# A helical minibinder against bacterial arsenate reductase

The target was a bacterial arsenate reductase, a glutaredoxin-dependent enzyme that reduces arsenate to arsenite.

Target sequence: MSDRIVVWHNPRCSKSRNGIKYLDEKGVEYEIRRYLDEPPTVEELKTVLKKLGMSPRELMRTKEAIYRELGLKEVTEDEKLIEAMAEHPRLIERPIVIRGEKAVVARPENRIDEIL

The site took in target residues S14, K15, N18, R90, E109 and N110 on helices, and R12, C13, R61, K63, E64, E93, R94, R107 and P108 in loops. The starting binder was a helical miniprotein of 93 residues that could not be placed on the target with confidence.

Starting binder sequence: SLKREVEKLYRQSKALLREAREALREANRRGKKELKEHFDDELIDMEDDIERLLKKLREAMRRGEREEARRYFRLLKREYKRLERFRKWLKRQ

Co-folded model of the target and the binder:
């Protein structure tokens, strides 16, 4: 069982940078996953959602233009929402901090304490 | 009254968000596509922060939690000023 911390990071996002800064201040080691450059698979998303304890829609950035363009508000099937996030990783809320069987969306960044 | 001040600040914040989005659309039309891509994300986050603070503020006011409500109002004003500075910066791009 891996005990390393992985951060799904968007360096253009101030909230995502705050999460990294928080981890640096705690002095913990972590690995960066640039999920916009290397999109997660459907299987990776299912795993992360289970660790987060969240529904797919709860993880989605519903104000993104692509959310409306794809009509995702009307989609009731979780699998299709997960597929949309895999295909359009801009839909994924960030940062996600993952450690072992736990994960949090670090908004605010001190939620990281929940998994340290 | 605090209720009246809150409503005014919310209206002003929505107007600033609209103006910032227009400035980004203008920048995109001028070929600054990466600026728009970057700061559309930031504007979504700013809008979410404002809406969350407003919700917490209204809940505190409904519960009669005066000190908590004043705290959220100060935070909302801070976010408004941040948005105002951002919109001014966008206009100069």

Every structure and outcome here was a computed prediction, and none was measured in a laboratory. Each design was made by swapping binder residues in the best sequence so far, called the working design, and was judged against it.

## The middle and early turns of helix 2

In design 1, M46I was predicted to be harmful for binding to the target. The swap replaced a flexible methionine in the middle of the binder's helix 2 with a stiffer, branched side chain. Neither version had a reliable placement, so no contact could explain the decline, and the starting sequence remained the working design.

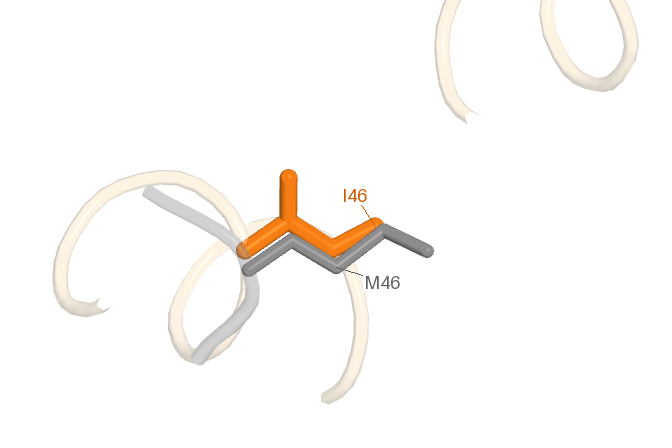
The M46I swap, with no target residue near enough to draw; close-ups show the old side chain in gray, the new one in orange and target residues in blue. Each close-up shows one of several predicted models, with close polar atoms joined by dashes; the text goes by what most predictions agree on, which may be fewer bonds.

With E47D and D49L made in design 2, recognition of the target was expected to deteriorate. One swap shortened an acidic side chain on helix 2 and the other replaced an acid with a hydrophobic leucine. The binder's position stayed uncertain, and both were dropped.

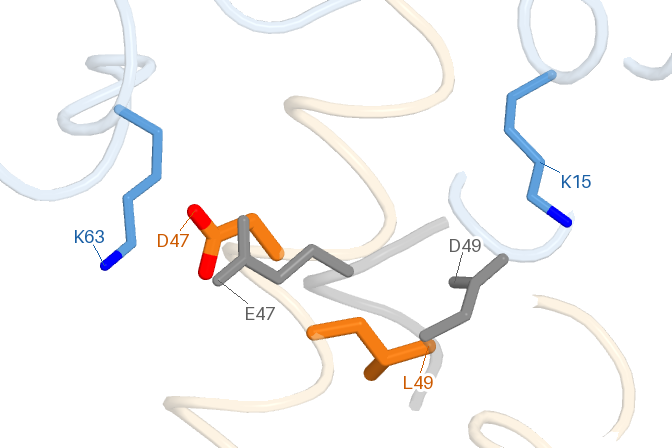
Binder swaps E47D and D49L, with target K15 and K63.

H38W and D41W, in design 3, appeared to have little effect on predicted binding. Tryptophan offers a broad surface for packing, but adding it at these early positions of helix 2 produced no well-defined complex. Neither swap was kept.

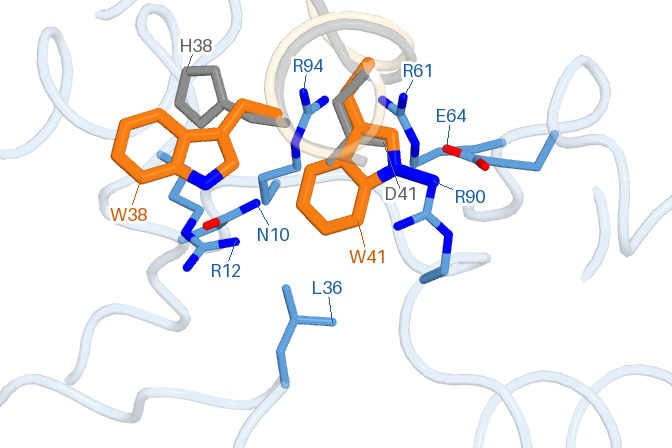
Binder swaps H38W and D41W, with target residues including R12, R61, E64, R90 and R94.

For E37L in design 4, the computed call was no real difference. Trading an acid for leucine early in helix 2 left the docking as unresolved as before, and the working design stood.

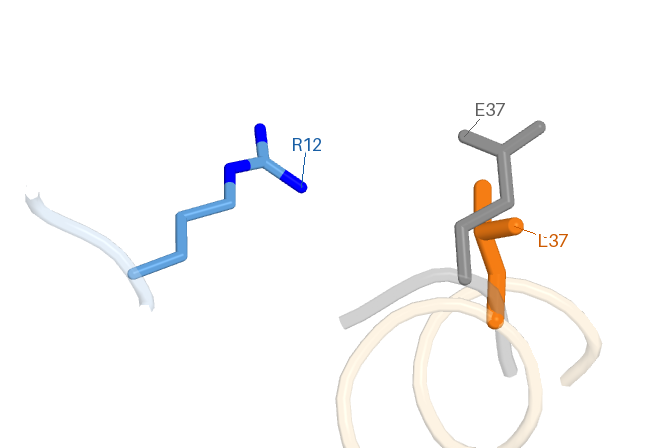
Binder swap E37L, with target R12.

In design 5, E42H and I44Y were harmful for modelled binding. Helix 2 lost a negative charge and exchanged an aliphatic side chain for a larger aromatic one. Without trustworthy contacts, the loss could not be traced to either swap, and both were discarded.

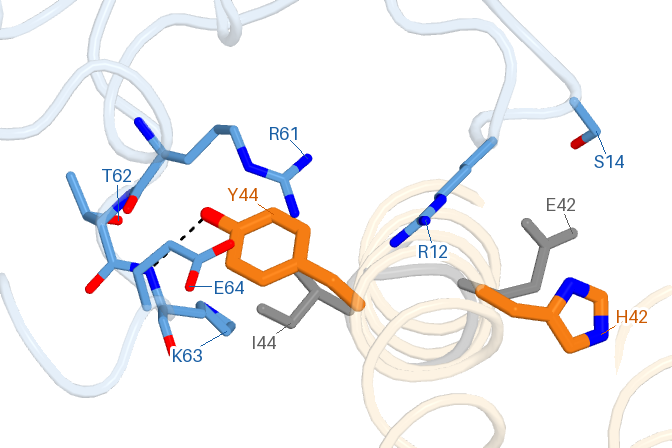
Binder swaps E42H and I44Y, with target residues including S14, R61 and K63.

When design 6 introduced E37K and I44V, predicted recognition of the target deteriorated. These helix 2 swaps reversed a charge and trimmed a hydrophobic side chain by one carbon. No dependable binding mode emerged to explain the result, and neither was retained.

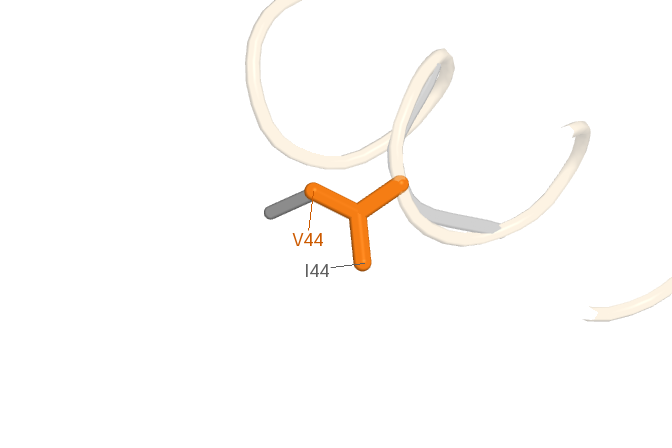
Binder swap I44V in an overlay of the two designs, with no target residue near enough to draw.

D49Y and E51K, in design 7, appeared to impair predicted binding. Together they made helix 2 less acidic, which may have suited a site rich in arginine and lysine poorly, although the complex was too uncertain to show it. The pair was set aside.

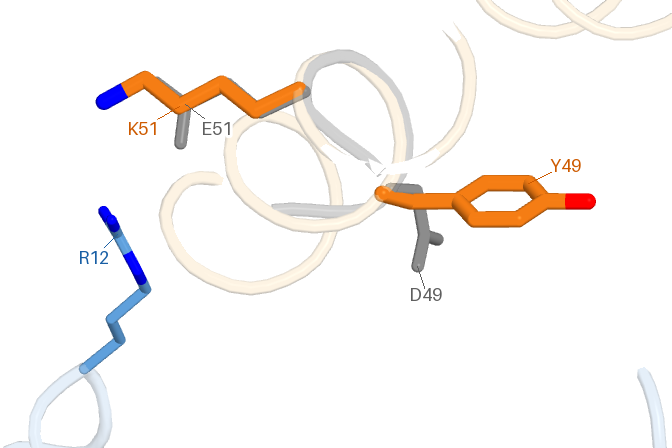
Binder swaps D49Y and E51K in an overlay of the two designs, with target R12.

For I44K in design 8, the computed call was worse. A positive charge replaced a hydrophobic side chain on helix 2, and the binder still had no settled position. Every design that had altered binder I44 had now declined, hinting that isoleucine suited the spot. The starting sequence remained the working design.

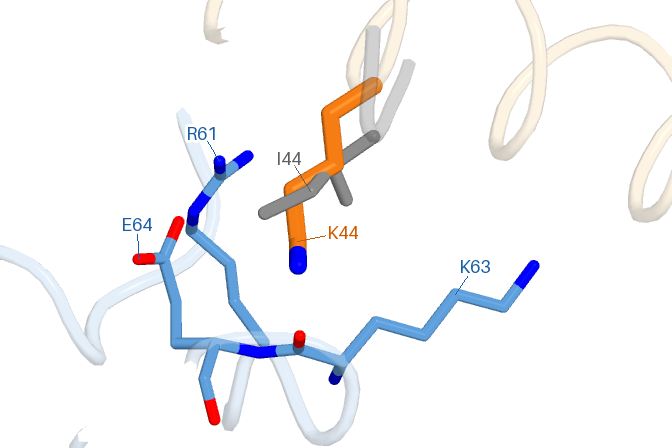
Binder swap I44K, with target R61, K63 and E64.

## Helix 3 and helix 1

In design 9, R71S, L75W and R82M together were highly beneficial for predicted binding. With these helix 3 swaps, the binder took up a well-defined position for the first time. Its W75 lay against target P108, E109 and N110, its M82 grazed target K15 and N18, and its S71 made no lasting contact.

An aromatic ring packs well against proline, so the tryptophan plausibly supplied an anchor. Removing the arginines may also have eased repulsion from the basic site. No swap was tested alone, so the credit belonged to the set, and all three entered the working design.

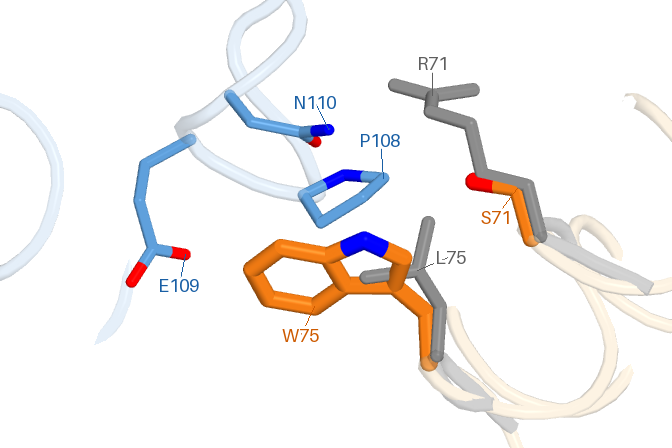
Binder swaps L75W and R71S in an overlay of the two designs, with target P108, E109 and N110.

With V6A made in design 10, recognition of the target was expected to improve greatly. This helix 1 position had no consistent contact with the target as either valine or alanine, so the contacts did not explain the gain. Alanine favors helices more than valine does and may have helped the binder's own fold. V6A was carried forward.

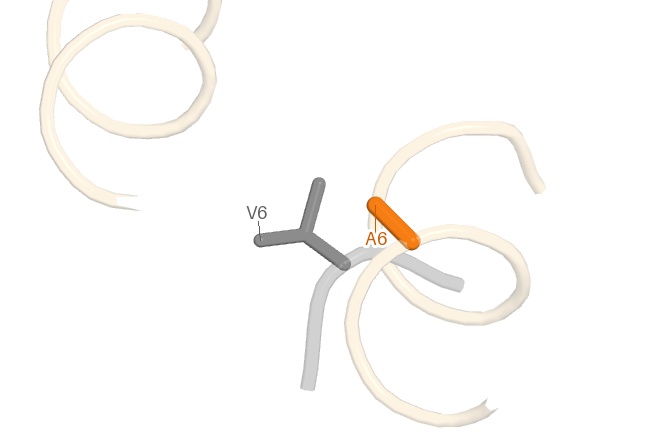
Binder swap V6A, with no target residue near enough to draw.

## Charged and aromatic positions on helices 2 and 3

D48Y and E79K, in design 11, appeared to impair predicted binding severely. Binder D48 on helix 2 had formed a salt bridge with target K63, despite lying near the like charge of target E93, and binder E79 on helix 3 had paired with target K15. After the swaps, the binder could no longer be placed reliably. Removing these acids, and putting a lysine where one had faced a target lysine, was the likely cause. Both swaps were rejected.

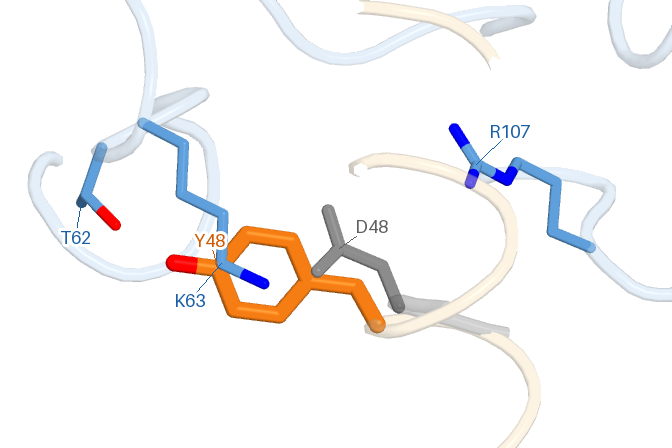
Binder swap D48Y in an overlay of the two designs, with target T62, K63 and R107.

For E68K and W75F in design 12, the computed call was about the same. On helix 3, binder position 68 did not engage the target steadily with either charge. Binder F75 still rested on target P108 and N110, though it lacked tryptophan's contact with target E109. A smaller ring therefore seemed able to do much of the same packing, but the working design kept E68 and W75.

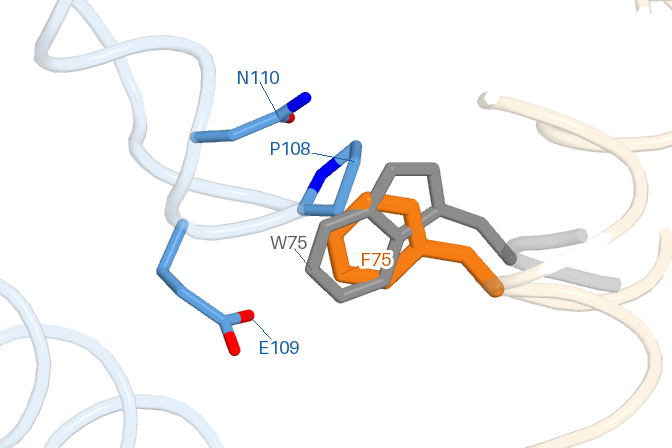
Binder swap W75F, with target P108, E109 and N110.

In design 13, D49E was very harmful for modelled binding. Binder D49 on helix 2 had both packed against and formed salt bridges with target K15 and R107, whereas the glutamate version had no dependable placement. The charge was unchanged and the side chain only one methylene longer, which suggested that this position needed its carboxylate at aspartate's shorter reach. D49 stayed.

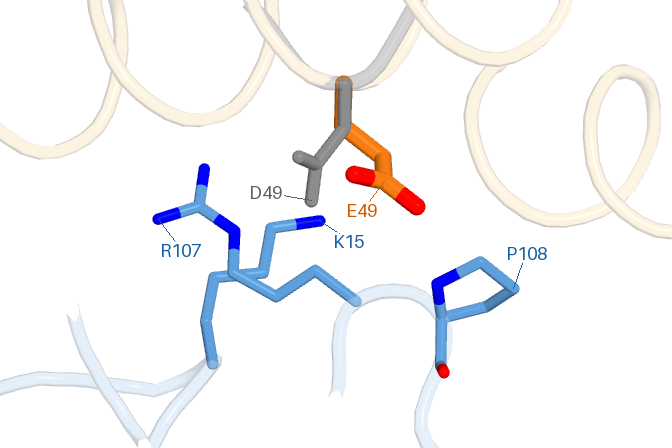
Binder swap D49E in an overlay of the two designs, with target K15, R107 and P108.

## The helix 2 face and the neighboring helices

When design 14 introduced N28V and M46I, predicted recognition of the target improved. Binder position 28 on helix 1 made no stable contact before or after, and position 46 on helix 2 only brushed target K15 in both versions. The contacts changed elsewhere: binder E37 gained a salt bridge with target R90, and binder M82 settled against target K15. That lysine lost its packing with binder D49, while keeping the salt bridge, and came near the like charge of binder R78.

The benefit may thus have come from a small adjustment of the whole interface. M46I alone had hurt the starting sequence, so either N28V was responsible or isoleucine behaved differently in this background. Both swaps joined the working design.

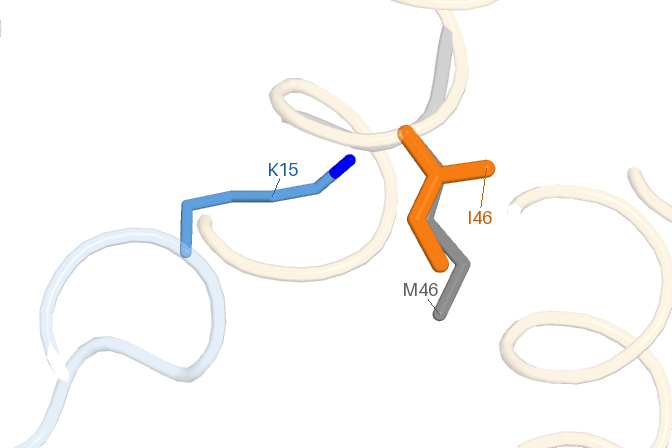
Binder swap M46I, with target K15.

E47I, L53D and E79Q, in design 15, appeared to impair predicted binding sharply. On helix 2, the salt bridge from binder E47 to target K63 dwindled to a glancing contact, and binder D53 gave up the packing that leucine had made on target P108. On helix 3, binder Q79 held target K15 by a hydrogen bond in place of a salt bridge.

Other contacts shifted too. Binder D48 packed against target K63, while binder E51 and R52 formed salt bridges with target K63 and E93, respectively. However, binder E37 and D41 lost their respective bridges to target R90 and R61, and binder D45 stopped packing on target K15. The new contacts apparently did not make up for the lost charge pairs and hydrophobic cover, and none of the swaps was kept.

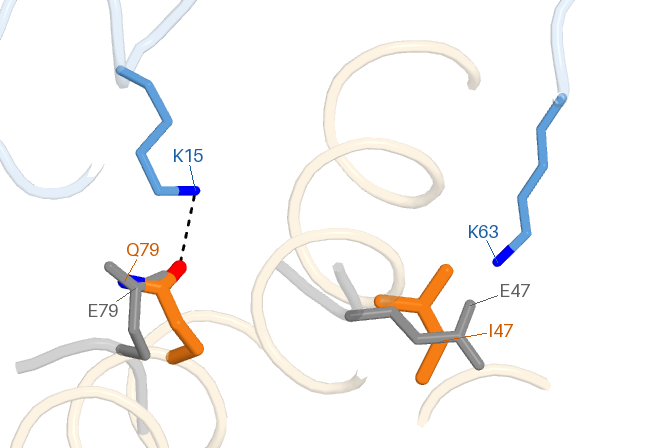
Binder swaps E47I and E79Q, with target K15 and K63.

For E42A in design 16, the computed call was far worse. Binder E42 on helix 2 had lain against target S14 and hydrogen-bonded to both its side chain and its backbone. Alanine, short and nonpolar, made no steady contact. Binder D41 also lost its bridge to target R90 and binder M82 its packing on target K15, although binder E51 gained a bridge to target K63. The glutamate's directional hydrogen bonds probably helped hold the helix in register, and E42 was retained.

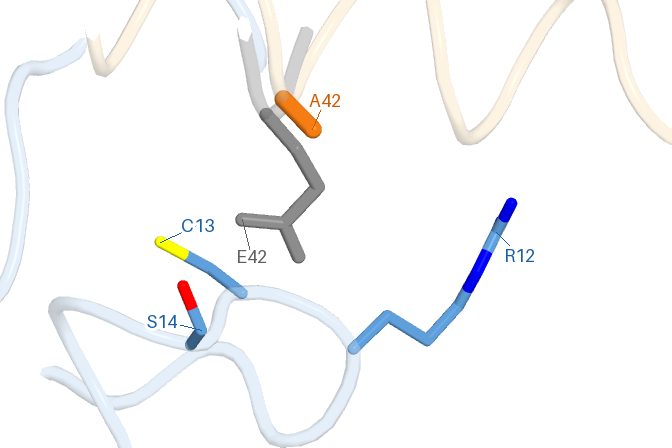
Binder swap E42A, with target R12, C13 and S14.

In design 17, I44S, W75Y and M82R were harmful for predicted binding. On helix 2, binder S44 only skimmed target K63, where isoleucine had packed. On helix 3, binder Y75 preserved the contacts with target P108, E109 and N110. Binder R82 hydrogen-bonded to target S14, but replaced methionine's packing on target K15 with a nearby like charge.

Elsewhere, binder D49 regained its packing on target K15, binder S71 hydrogen-bonded to target N110, and binder R78 was no longer close to target K15. Since the aromatic contacts survived, positions 44 and 82 were the likelier culprits, as their hydrophobic side chains could cover the long carbon stems of the target's lysines. The working design was unchanged.

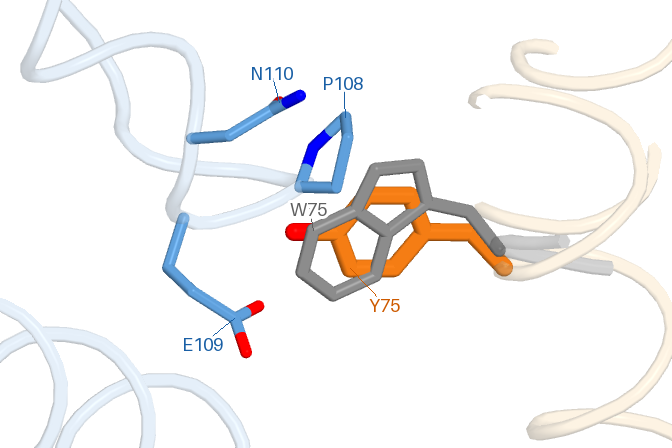
Binder swap W75Y, with target P108, E109 and N110.

## The acidic middle of helix 2

With E42T, D45W and D49E made in design 18, recognition of the target was expected to deteriorate greatly. Binder D45 had formed salt bridges with target R61, R94 and R107, packed against target K15 and R107, and made a backbone hydrogen bond with that same R107, all while near acidic target E93. A bulky, neutral tryptophan was probably a poor match for this basic cluster.

The other swaps altered the binder's E42, partner of target S14, and its D49, partner of target K15 and R107. No credible docking remained, and all three were dropped. Because D49E alone had been enough to cause such a loss, the cost of D45W could not be separated out.

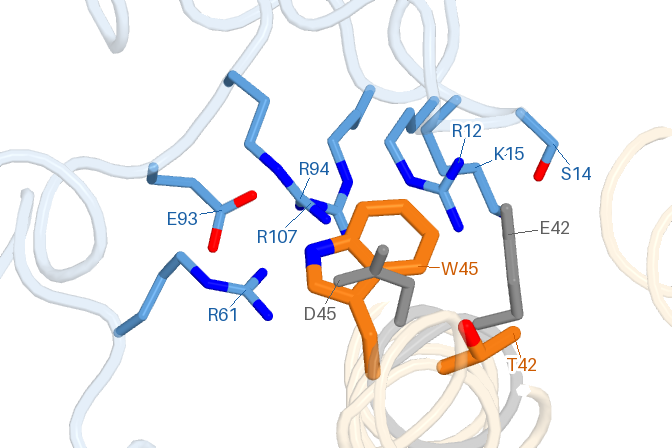
Binder swaps D45W and E42T in an overlay of the two designs, with target residues including S14, K15, R61, R94 and R107.

D45Q, D49Q and M82Y, in design 19, appeared to impair modelled binding severely. Glutamine can form hydrogen bonds but lacks the charge with which the binder's aspartates had engaged target K15, R61, R94 and R107. Tyrosine, on helix 3, put a rigid ring where methionine had rested on target K15. The binder's placement again became uncertain, most plausibly through the loss of the acids, and the swaps were discarded.

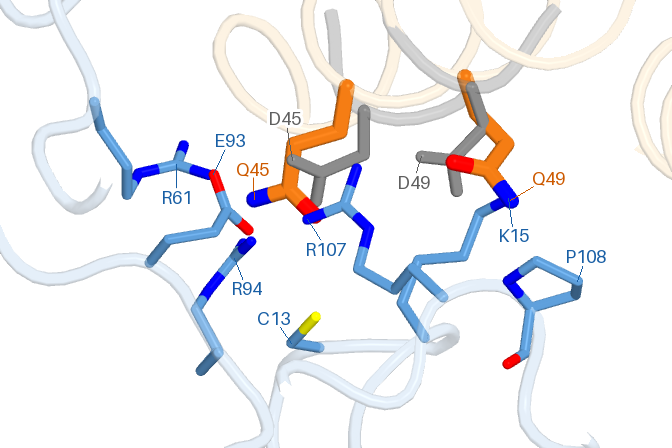
Binder swaps D45Q and D49Q in an overlay of the two designs, with target residues including K15, R61, R94 and R107.

## The whole interface

The best overall was design 14, which carried V6A, N28V, M46I, R71S, L75W and R82M. It had a confidently modelled interface and was predicted to bind far better than the starting sequence.

Final binder sequence: SLKREAEKLYRQSKALLREAREALREAVRRGKKELKEHFDDELIDIEDDIERLLKKLREAMRRGEREEARSYFRWLKREYKMLERFRKWLKRQ

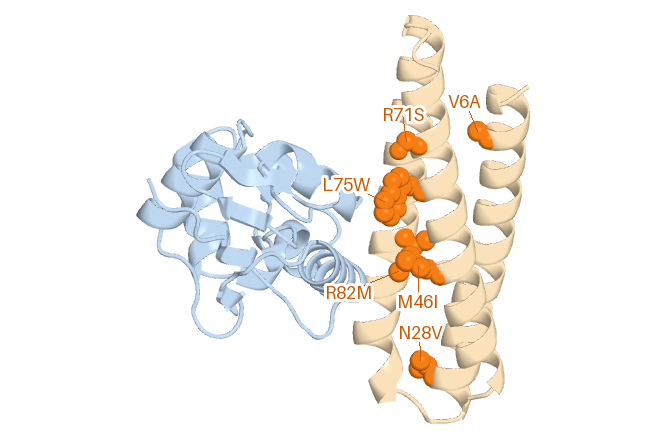
The final complex, with the target in pale blue, the binder in pale orange and the side chains that differ from the start as orange spheres.

The predictions favored an acidic helix laid across the target's basic residues. Binder D45 sat among target R61, R94 and R107, and binder D49 joined target K15 and R107. Around them, binder E37 and D41 paired with target R90, D41 also with target R61, binder E47 and D48 with target K63, and binder E79 with target K15. Single swaps gave the clearest support for a short aspartate at binder position 49 and a glutamate at position 42 to hydrogen-bond with target S14. The case for the other acids rested on contacts and combined swaps.

The predictions also favored hydrophobic packing beside those charges: an aromatic ring at binder position 75 and leucine at 53 against target P108, isoleucine at 44 against target K63, and methionine at 82 against target K15. Away from the interface, they preferred alanine to valine at binder position 6. They argued against lengthening binder D49, cutting back E42, neutralizing or reversing the interface acids, and putting polar or charged side chains at positions 44, 53 and 82.